Student: How does a nanobody grip a site where oily and aromatic side chains lie among hydroxyls, a histidine and an acidic loop? The target is a DUF1795 domain-containing protein from a Planctomycetales bacterium.

Target sequence: MPAQYEKQELRFQYPDNWTLADEQWDEWPHVVSVQSPSGAFWTVHSYPPGSDPQALTQEVLQTLRQEYGDVDSDVVVEDLLGNQAVGYGMDFYCLDFVVSAQTLAVTIGNATLLFVYQAEMREFGDLLPVFRAMMFSVAQSLP

Starting nanobody: EVQLVESGGGLVQAGGSLRLSCVASGIDVYFSWIAWYRQPPGNERDWVATIHLFVTRYADSVKGRFTVSRDNAKNTLYLQMNSLEPEDTATYYCWDGFNRIWGQGTLVTVSS

Predicted complex (target, then binder):
Amino acid sequence: MPAQYEKQELRFQYPDNWTLADEQWDEWPHVVSVQSPSGAFWTVHSYPPGSDPQALTQEVLQTLRQEYGDVDSDVVVEDLLGNQAVGYGMDFYCLDFVVSAQTLAVTIGNATLLFVYQAEMREFGDLLPVFRAMMFSVAQSLP
Amino acid sequence: EVQLVESGGGLVQAGGSLRLSCVASGIDVYFSWIAWYRQPPGNERDWVATIHLFVTRYADSVKGRFTVSRDNAKNTLYLQMNSLEPEDTATYYCWDGFNRIWGQGTLVTVSS
């Protein structure tokens, strides 16, 4: 059975064996993250309208390059209930293994959402449907 | 096995500065949900700052004076504390929000 998260404008379902972290912040952005038992991450950031989705995903890519250096990237597009989320797929070395990550951002109604998720490269393909289901769950719950 | 080890505490005059370190093992500090807390003598632990990915948050009492950062190559977080006040006297702890693990703490004493 999936677990459910609901605070402020963020509402979504996630696997009940994943661990959730959040804090009750009065300031933007509102951030919630979940971690799989294998150490993969999925995070959603919520910003007020007027935030630029492209600027947010570019900041993620830039920050990862600053932290990890050599980051391979490609443009990624996903459809979330008729809303086009755009961003990057990214691959980089973390210690002795390759991490695959994606970042996507989209404005739906009065919220601008930024998603960032990652897993070890060999696991990423298996977890991608789970990451997408959680993104869909957030999008579905917005007005 | 997840472990967090704080260091860098000590005695400092009011108005001074200190930098605390939190060395992590068993986790990657960039993708982790890491926070600094402090426990003043005789009081409960108070939240100080959180870092996750590129988002940082600070308690109102430390905004503008404290800065959290990390060095992924050393798998280490830092808390830079400037303009220290006697009210900042506390044992400072790292916290990993996913594994729910505390470090052992490092004592900061700010004298007037």

Tutor: It has to cover nonpolar surface while giving partners to the polar groups it shields from water. All structures here are modeled, so every effect on binding is a prediction, not a measurement. Numbering runs sequentially along each chain rather than by an antibody scheme. Each design is compared with the parent sequence, the best one so far.

Student: The first design is S32K+A35T, in CDR1. Binder Ser32 only grazes target Phe41, and binder Ala35 has no lasting contact. What happens?

Tutor: It ranks lower. Lys32 hydrogen-bonds to target Gln35 and Thr35 brushes target Glu23, but binder Thr50 loses its bond to Glu23, and other CDR2 packing is lost too. Those losses may outweigh the new bond, though neither substitution can be singled out.

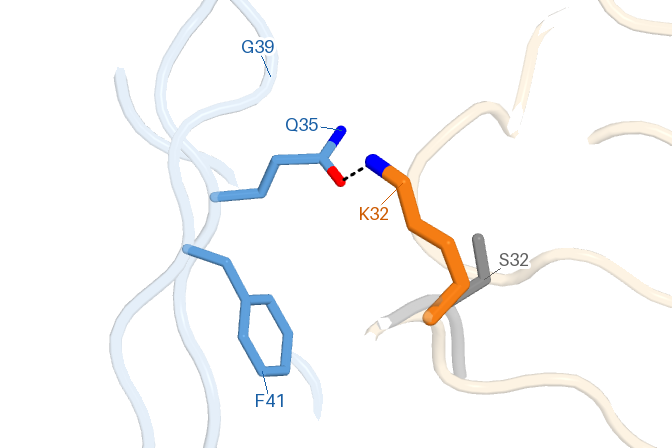
S32K near target Gln35 and Phe41, with the old side chain gray, the new one orange and target residues blue. In every panel, a dashed line is a polar contact in that particular model; only those that persist from model to model count as bonds in the text.

Student: What about F31W+R100L? Binder Phe31 rests against target Phe41, Phe92 and Gln118, while Arg100 in CDR3 just reaches target Leu20.

Tutor: The pair is predicted to destabilize the complex greatly. No reliable binding arrangement emerges, so contacts cannot explain why. Tryptophan may be too bulky there, but R100L could also contribute.

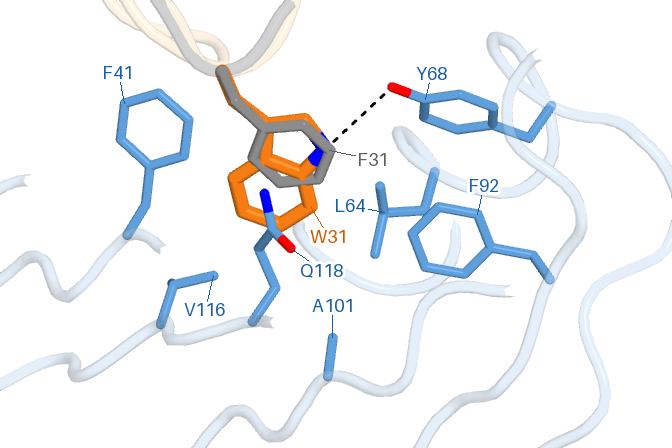
F31W among target Phe41, Tyr68, Phe92 and Gln118.

Student: Trp33 in CDR1 covers target Ala21, Asp22, Glu23, Trp25, Val31 and Ser33. How does W33M fare?

Tutor: Predicted affinity falls. The binder's placement is uncertain, but a thin, flexible methionine plausibly cannot span strand and loop as the broad indole ring does.

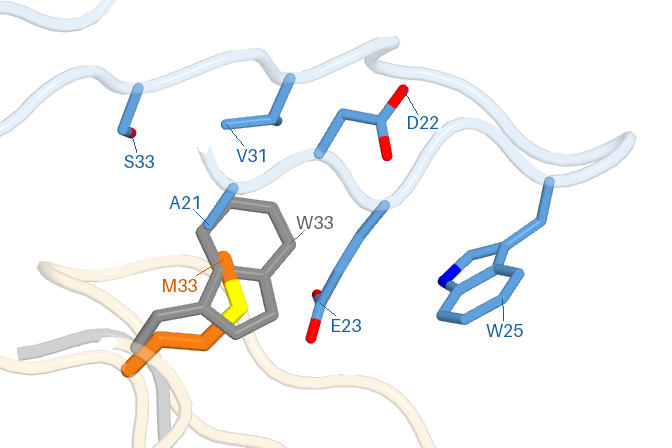
W33M beside target Ala21, Glu23, Trp25 and Val31.

Student: And W33Y, against that same patch?

Tutor: The calculation strongly disfavors it, again without a dependable structure. An aromatic ring alone seems insufficient, which suggests that tryptophan's size and shape matter.

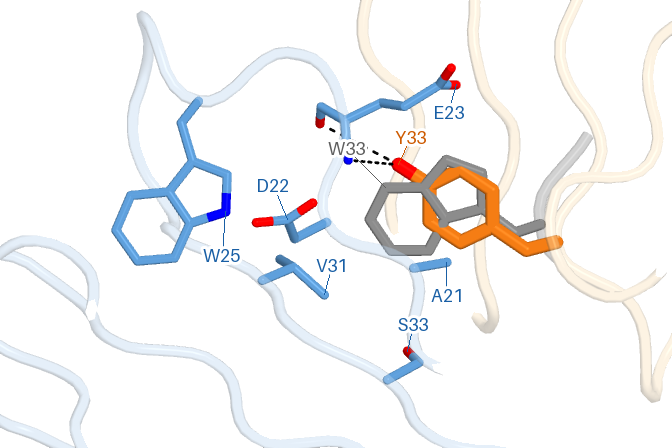
W33Y beside target Glu23, Trp25, Val31 and Ser33.

Student: Asp28 in CDR1 hydrogen-bonds to target Tyr68. What does reversing its charge with D28R do?

Tutor: The ranking is essentially unchanged, so the starting design remains the parent sequence. Arg28 gives up the bond and lies against target Leu95, perhaps an even trade.

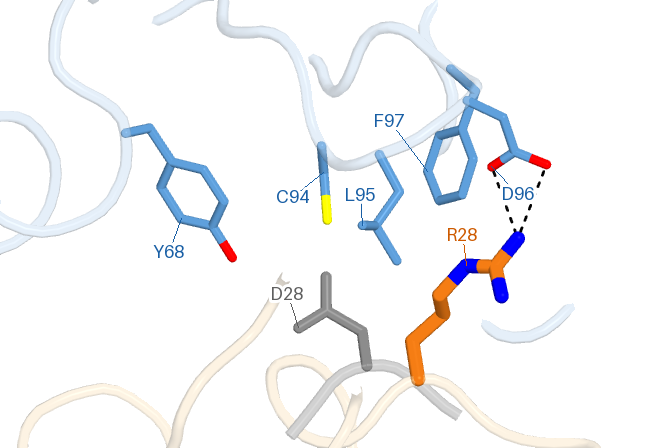
D28R near target Tyr68, Cys94 and Leu95.

Student: Next is Y30F+R57K. Tyr30 in CDR1 lies along the target helix at Thr63, Leu64, Glu67 and Tyr68. Arg57 in CDR2 contacts target Trp25 and Glu27, and hydrogen-bonds to the backbone of Glu27, Trp28 and Pro29.

Tutor: This design ranks higher and becomes the parent sequence. Phe30 keeps the same helix contacts, suggesting that the hydroxyl is dispensable. Lys57 still meets Trp25 and bonds to the backbone of Glu27 and Pro29, while binder Arg100 gains a bond to the backbone of target Leu20. The credit belongs to the pair, since neither substitution appears alone.

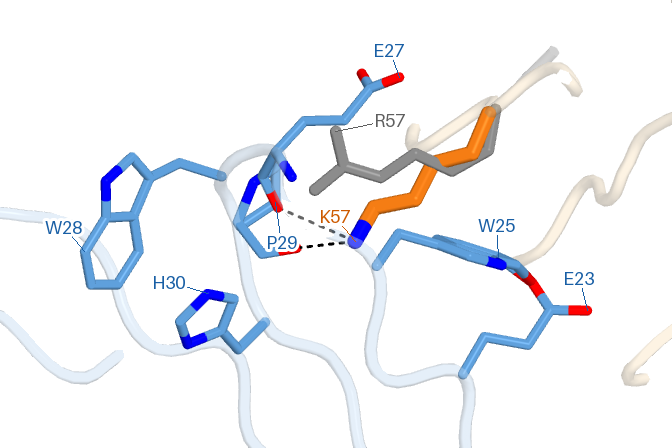
R57K beside target Trp25, Glu27, Trp28 and Pro29.

Student: What of W33T+Y58K? Binder Trp33 still spans the target from Ala21 to Glu23, plus Val31 and Ser33, and Tyr58 in CDR2 skims target Glu27.

Tutor: Predicted affinity falls sharply. Thr33 hardly reaches target Ser33, Lys58 finds no stable partner, and binder Thr50 lets go of target Glu23. Losing the indole is a likely cause, given the other substitutions at 33, though Y58K may add to it.

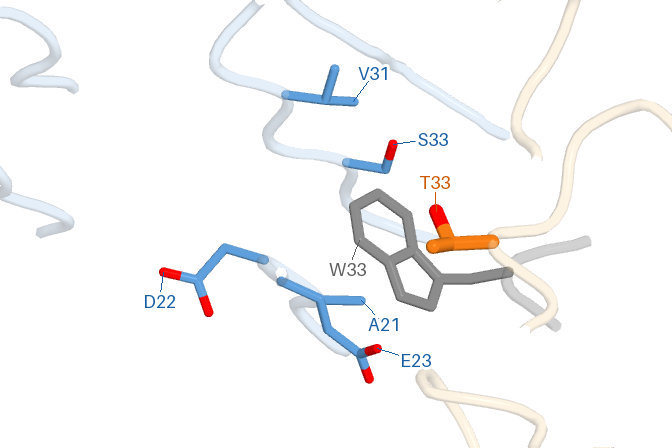
W33T facing target Ala21, Glu23, Val31 and Ser33.

Student: Leu53 in CDR2 sits on the target's strands at Phe41, Thr43 and Val116. What does L53A do?

Tutor: It is expected to hurt. Ala53 only brushes Phe41. Binder Phe54 picks up target Leu64 and Val116, but that apparently does not make up for the lost leucine packing.

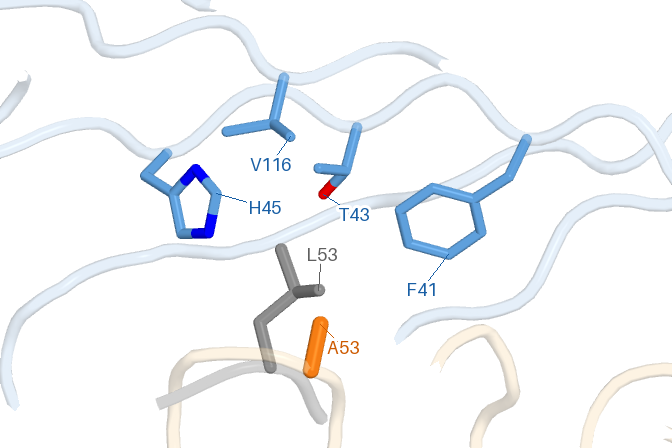
L53A over target Phe41, Thr43, His45 and Val116.

Student: Its neighbor Phe54 touches target Val60 and Leu114. How about F54I?

Tutor: The calculation favors it, and it joins the parent sequence. Ile54 keeps both contacts and adds Glu59 and Thr63 on the target helix, while binder His52 and Leu53 gain contacts on the strands. A compact, branched side chain may let the whole loop settle more closely.

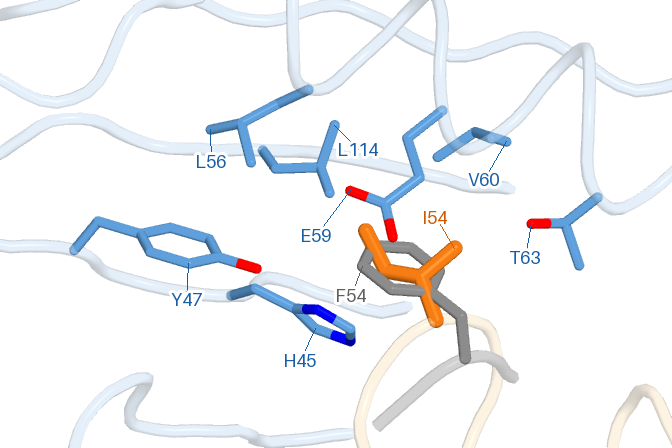
F54I among target Glu59, Val60, Thr63 and Leu114.

Student: D28N removes the charge from the binder aspartate bonded to target Tyr68. Does that matter?

Tutor: Predicted affinity holds about level, and the substitution is not kept. Asn28 rests against target Cys94 without that bond, so neither the charge nor the bond looks essential.

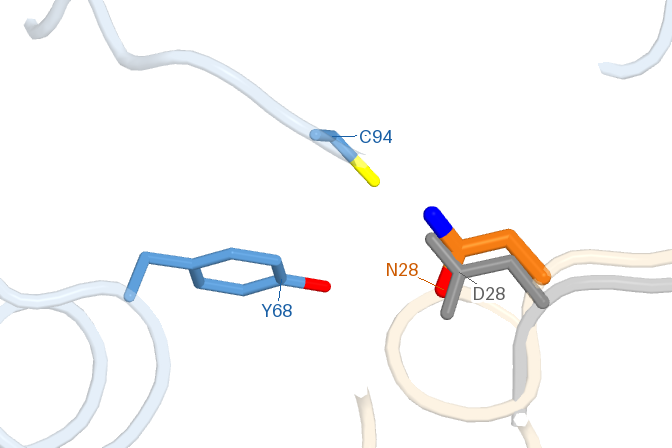
D28N near target Tyr68 and Cys94.

Student: Gly97 in CDR3 makes glancing contact with target Ala21. What comes of G97A?

Tutor: It ranks about the same, so glycine stays. Ala97 also just grazes Ala21, and contacts elsewhere are both gained and lost. The methyl group seems to find little extra surface.

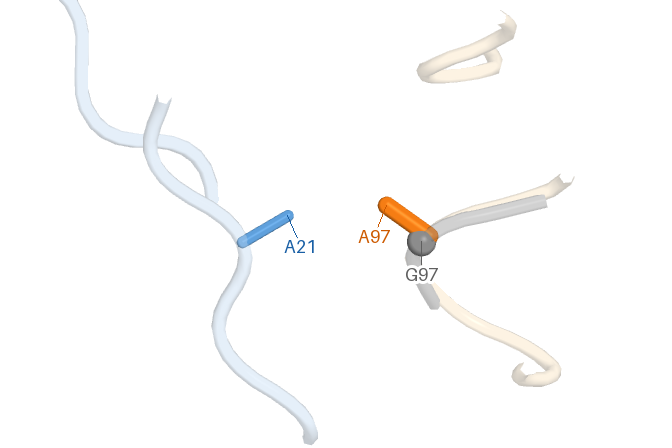
G97A beside target Ala21.

Student: Binder Phe98 lies across target Thr19, Ala21, Ser33, Val34, Gln35 and Phe41. What if F98Y adds a hydroxyl?

Tutor: That is predicted to destabilize the complex. Tyr98 hydrogen-bonds to target Ser33 but leaves Thr19, and binder His52 loses its own bond to Ser33. The hydroxyl may be competing for a partner that is already satisfied.

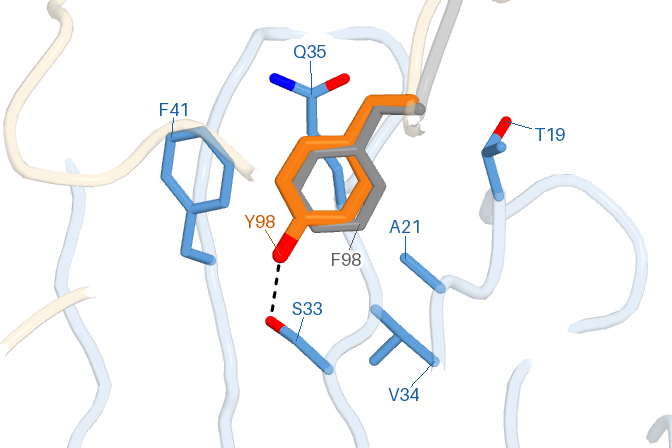
F98Y across target Thr19, Ser33, Gln35 and Phe41.

Student: Binder Lys57 now touches target Pro29 and bonds to the backbone of Glu27 and Pro29. How does K57L do?

Tutor: It ranks far lower. Leu57 leans on target Trp25, but its side chain cannot donate hydrogen bonds. This acidic loop probably suits a positively charged donor, as both lysine and arginine are.

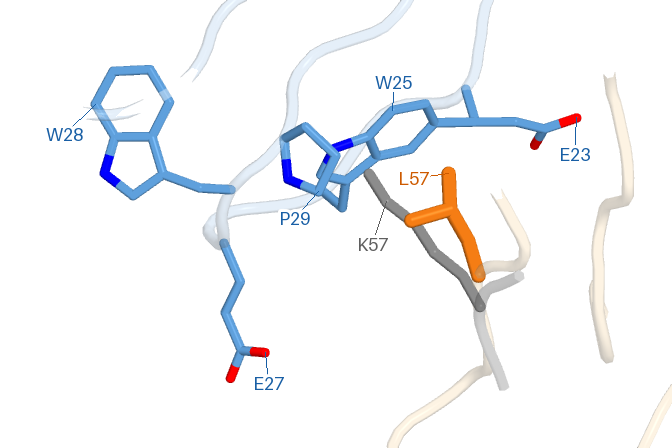
K57L beside target Trp25, Glu27 and Pro29.

Student: Val55 in CDR2 contacts target Pro29, Val31 and His45. What happens with V55D?

Tutor: Predicted affinity rises, and Asp55 enters the parent sequence. It nestles against target Trp25, Pro29, His45 and Tyr47, hydrogen-bonding to the last two. Stripping water from a carboxylate is costly, but these bonds, which valine's side chain cannot make, plausibly repay it.

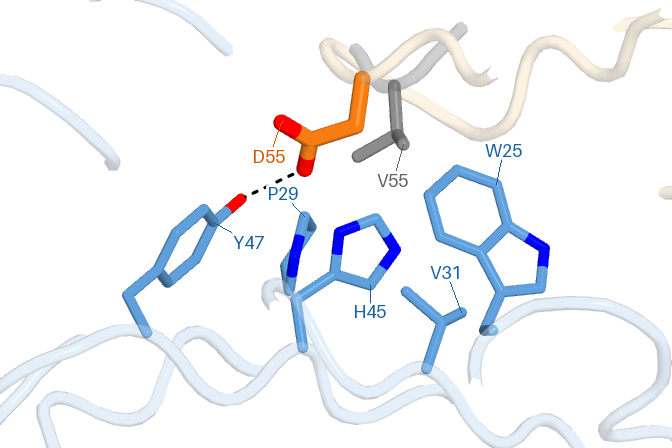
V55D among target Trp25, Pro29, His45 and Tyr47.

Student: Consider H52T+F98M. His52 in CDR2 touches target Trp25, Val31, Thr43 and His45, and bonds to Ser33 and His45. Binder Phe98 still covers its strand patch, including target Thr19.

Tutor: Together they are expected to hurt badly. Thr52 keeps only faint contact with Val31 and His45, while Met98 holds most of its patch but misses Thr19. The lost histidine network looks the likelier cause, although the effects are not separated.

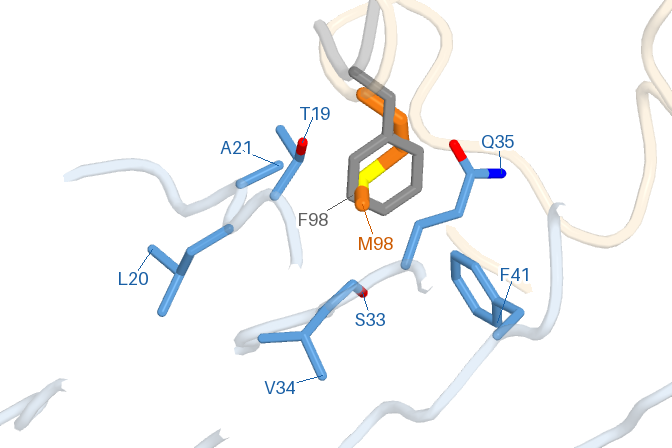
F98M across target Thr19, Ala21, Ser33 and Phe41.

Student: Binder Arg100 has no persistent target contact in this parent sequence. What about R100P?

Tutor: The calculation disfavors it. Pro100 has no steady partner either, so contacts do not explain the result. Proline restricts the backbone and might distort CDR3.

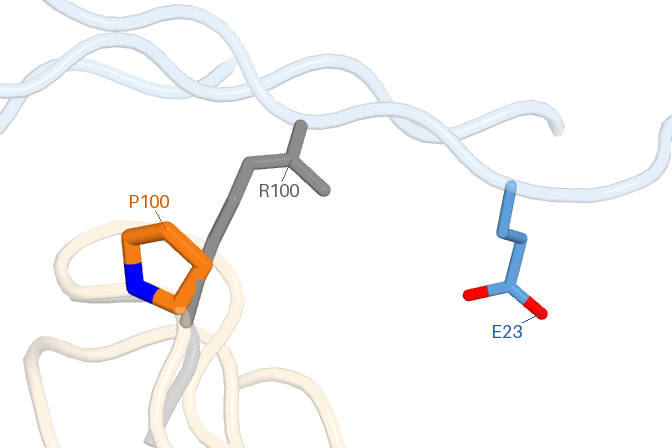
R100P with target Glu23.

Student: Binder Asp28 currently bonds to target Tyr68 and touches Cys94. What does D28I bring?

Tutor: It is predicted to stabilize the complex and is carried forward. Ile28 keeps the Cys94 contact without the bond, while binder Phe30 and Phe31 lose target Glu67 and Tyr68, respectively. Contacts alone do not explain the gain. Since arginine and asparagine make little difference here, a nonpolar side chain may simply be cheaper to bury beside this loop.

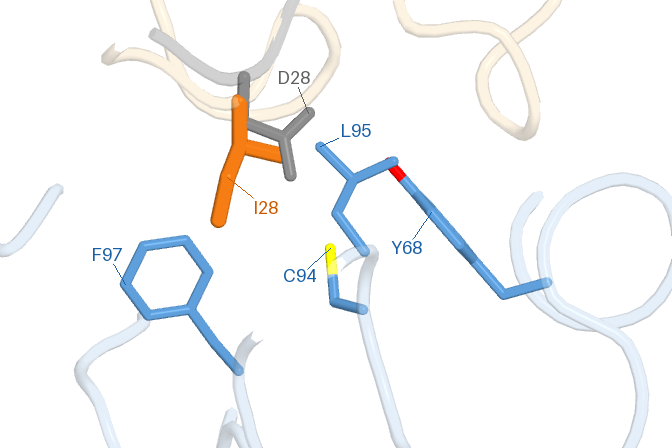
D28I near target Tyr68, Cys94, Leu95 and Phe97.

Student: And T50M+D55S? Thr50 in CDR2 rests on target Trp25, and binder Asp55 has its bonds to target His45 and Tyr47.

Tutor: Predicted affinity falls steeply. Met50 meets target Glu23 instead, Ser55 retains only the His45 bond, and binder Trp33 and His52 both lose target Trp25. The packing around that tryptophan seems to unravel, through either substitution or both.

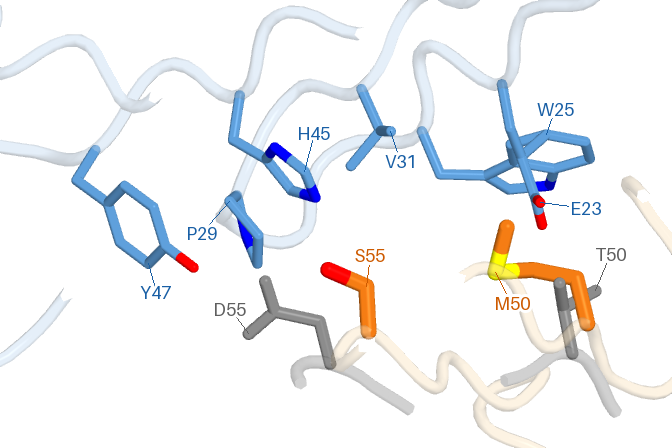
T50M+D55S near target Glu23, Trp25, His45 and Tyr47.

Student: Which design is best overall?

Tutor: The one carrying D28I+Y30F+F54I+V55D+R57K. It ranks far higher than the start, and its interface is modeled with confidence.

Final sequence: EVQLVESGGGLVQAGGSLRLSCVASGIIVFFSWIAWYRQPPGNERDWVATIHLIDTKYADSVKGRFTVSRDNAKNTLYLQMNSLEPEDTATYYCWDGFNRIWGQGTLVTVSS

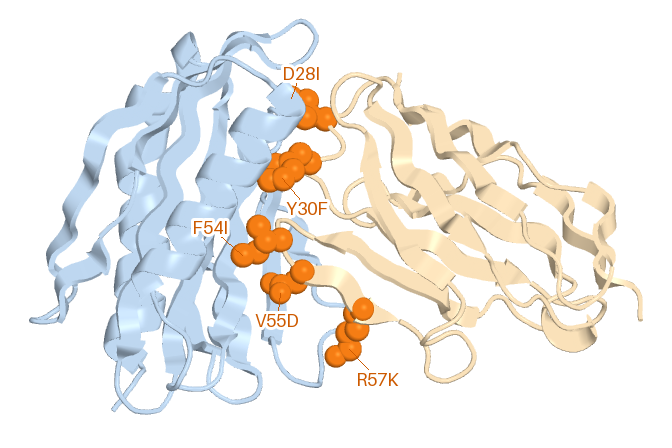
The whole final complex, with the target pale blue, the binder pale orange and side chains that differ from the start as orange spheres.

Student: So what does this target want from a binder?

Tutor: The predictions favor broad rings on the target's strands: binder Trp33 over target Ala21, Val31 and the neighboring loop, with binder Phe31 and Phe98 around target Phe41. They favor aliphatic side chains at binder Leu53 on the strands, Ile54 against the helix and Ile28 beside target Cys94. Polar groups do well where they have specific partners: binder His52 with target Ser33 and His45, binder Asp55 with target His45 and Tyr47, and binder Lys57 with the acidic loop's backbone.

On the binder, the predictions disfavor replacing Trp33 with smaller residues, trimming Leu53, adding a hydroxyl to Phe98, removing the donor at 57 and putting proline at 100. Enlarging Phe31 or shrinking His52 or Asp55 also looks risky, though that evidence comes only from paired substitutions.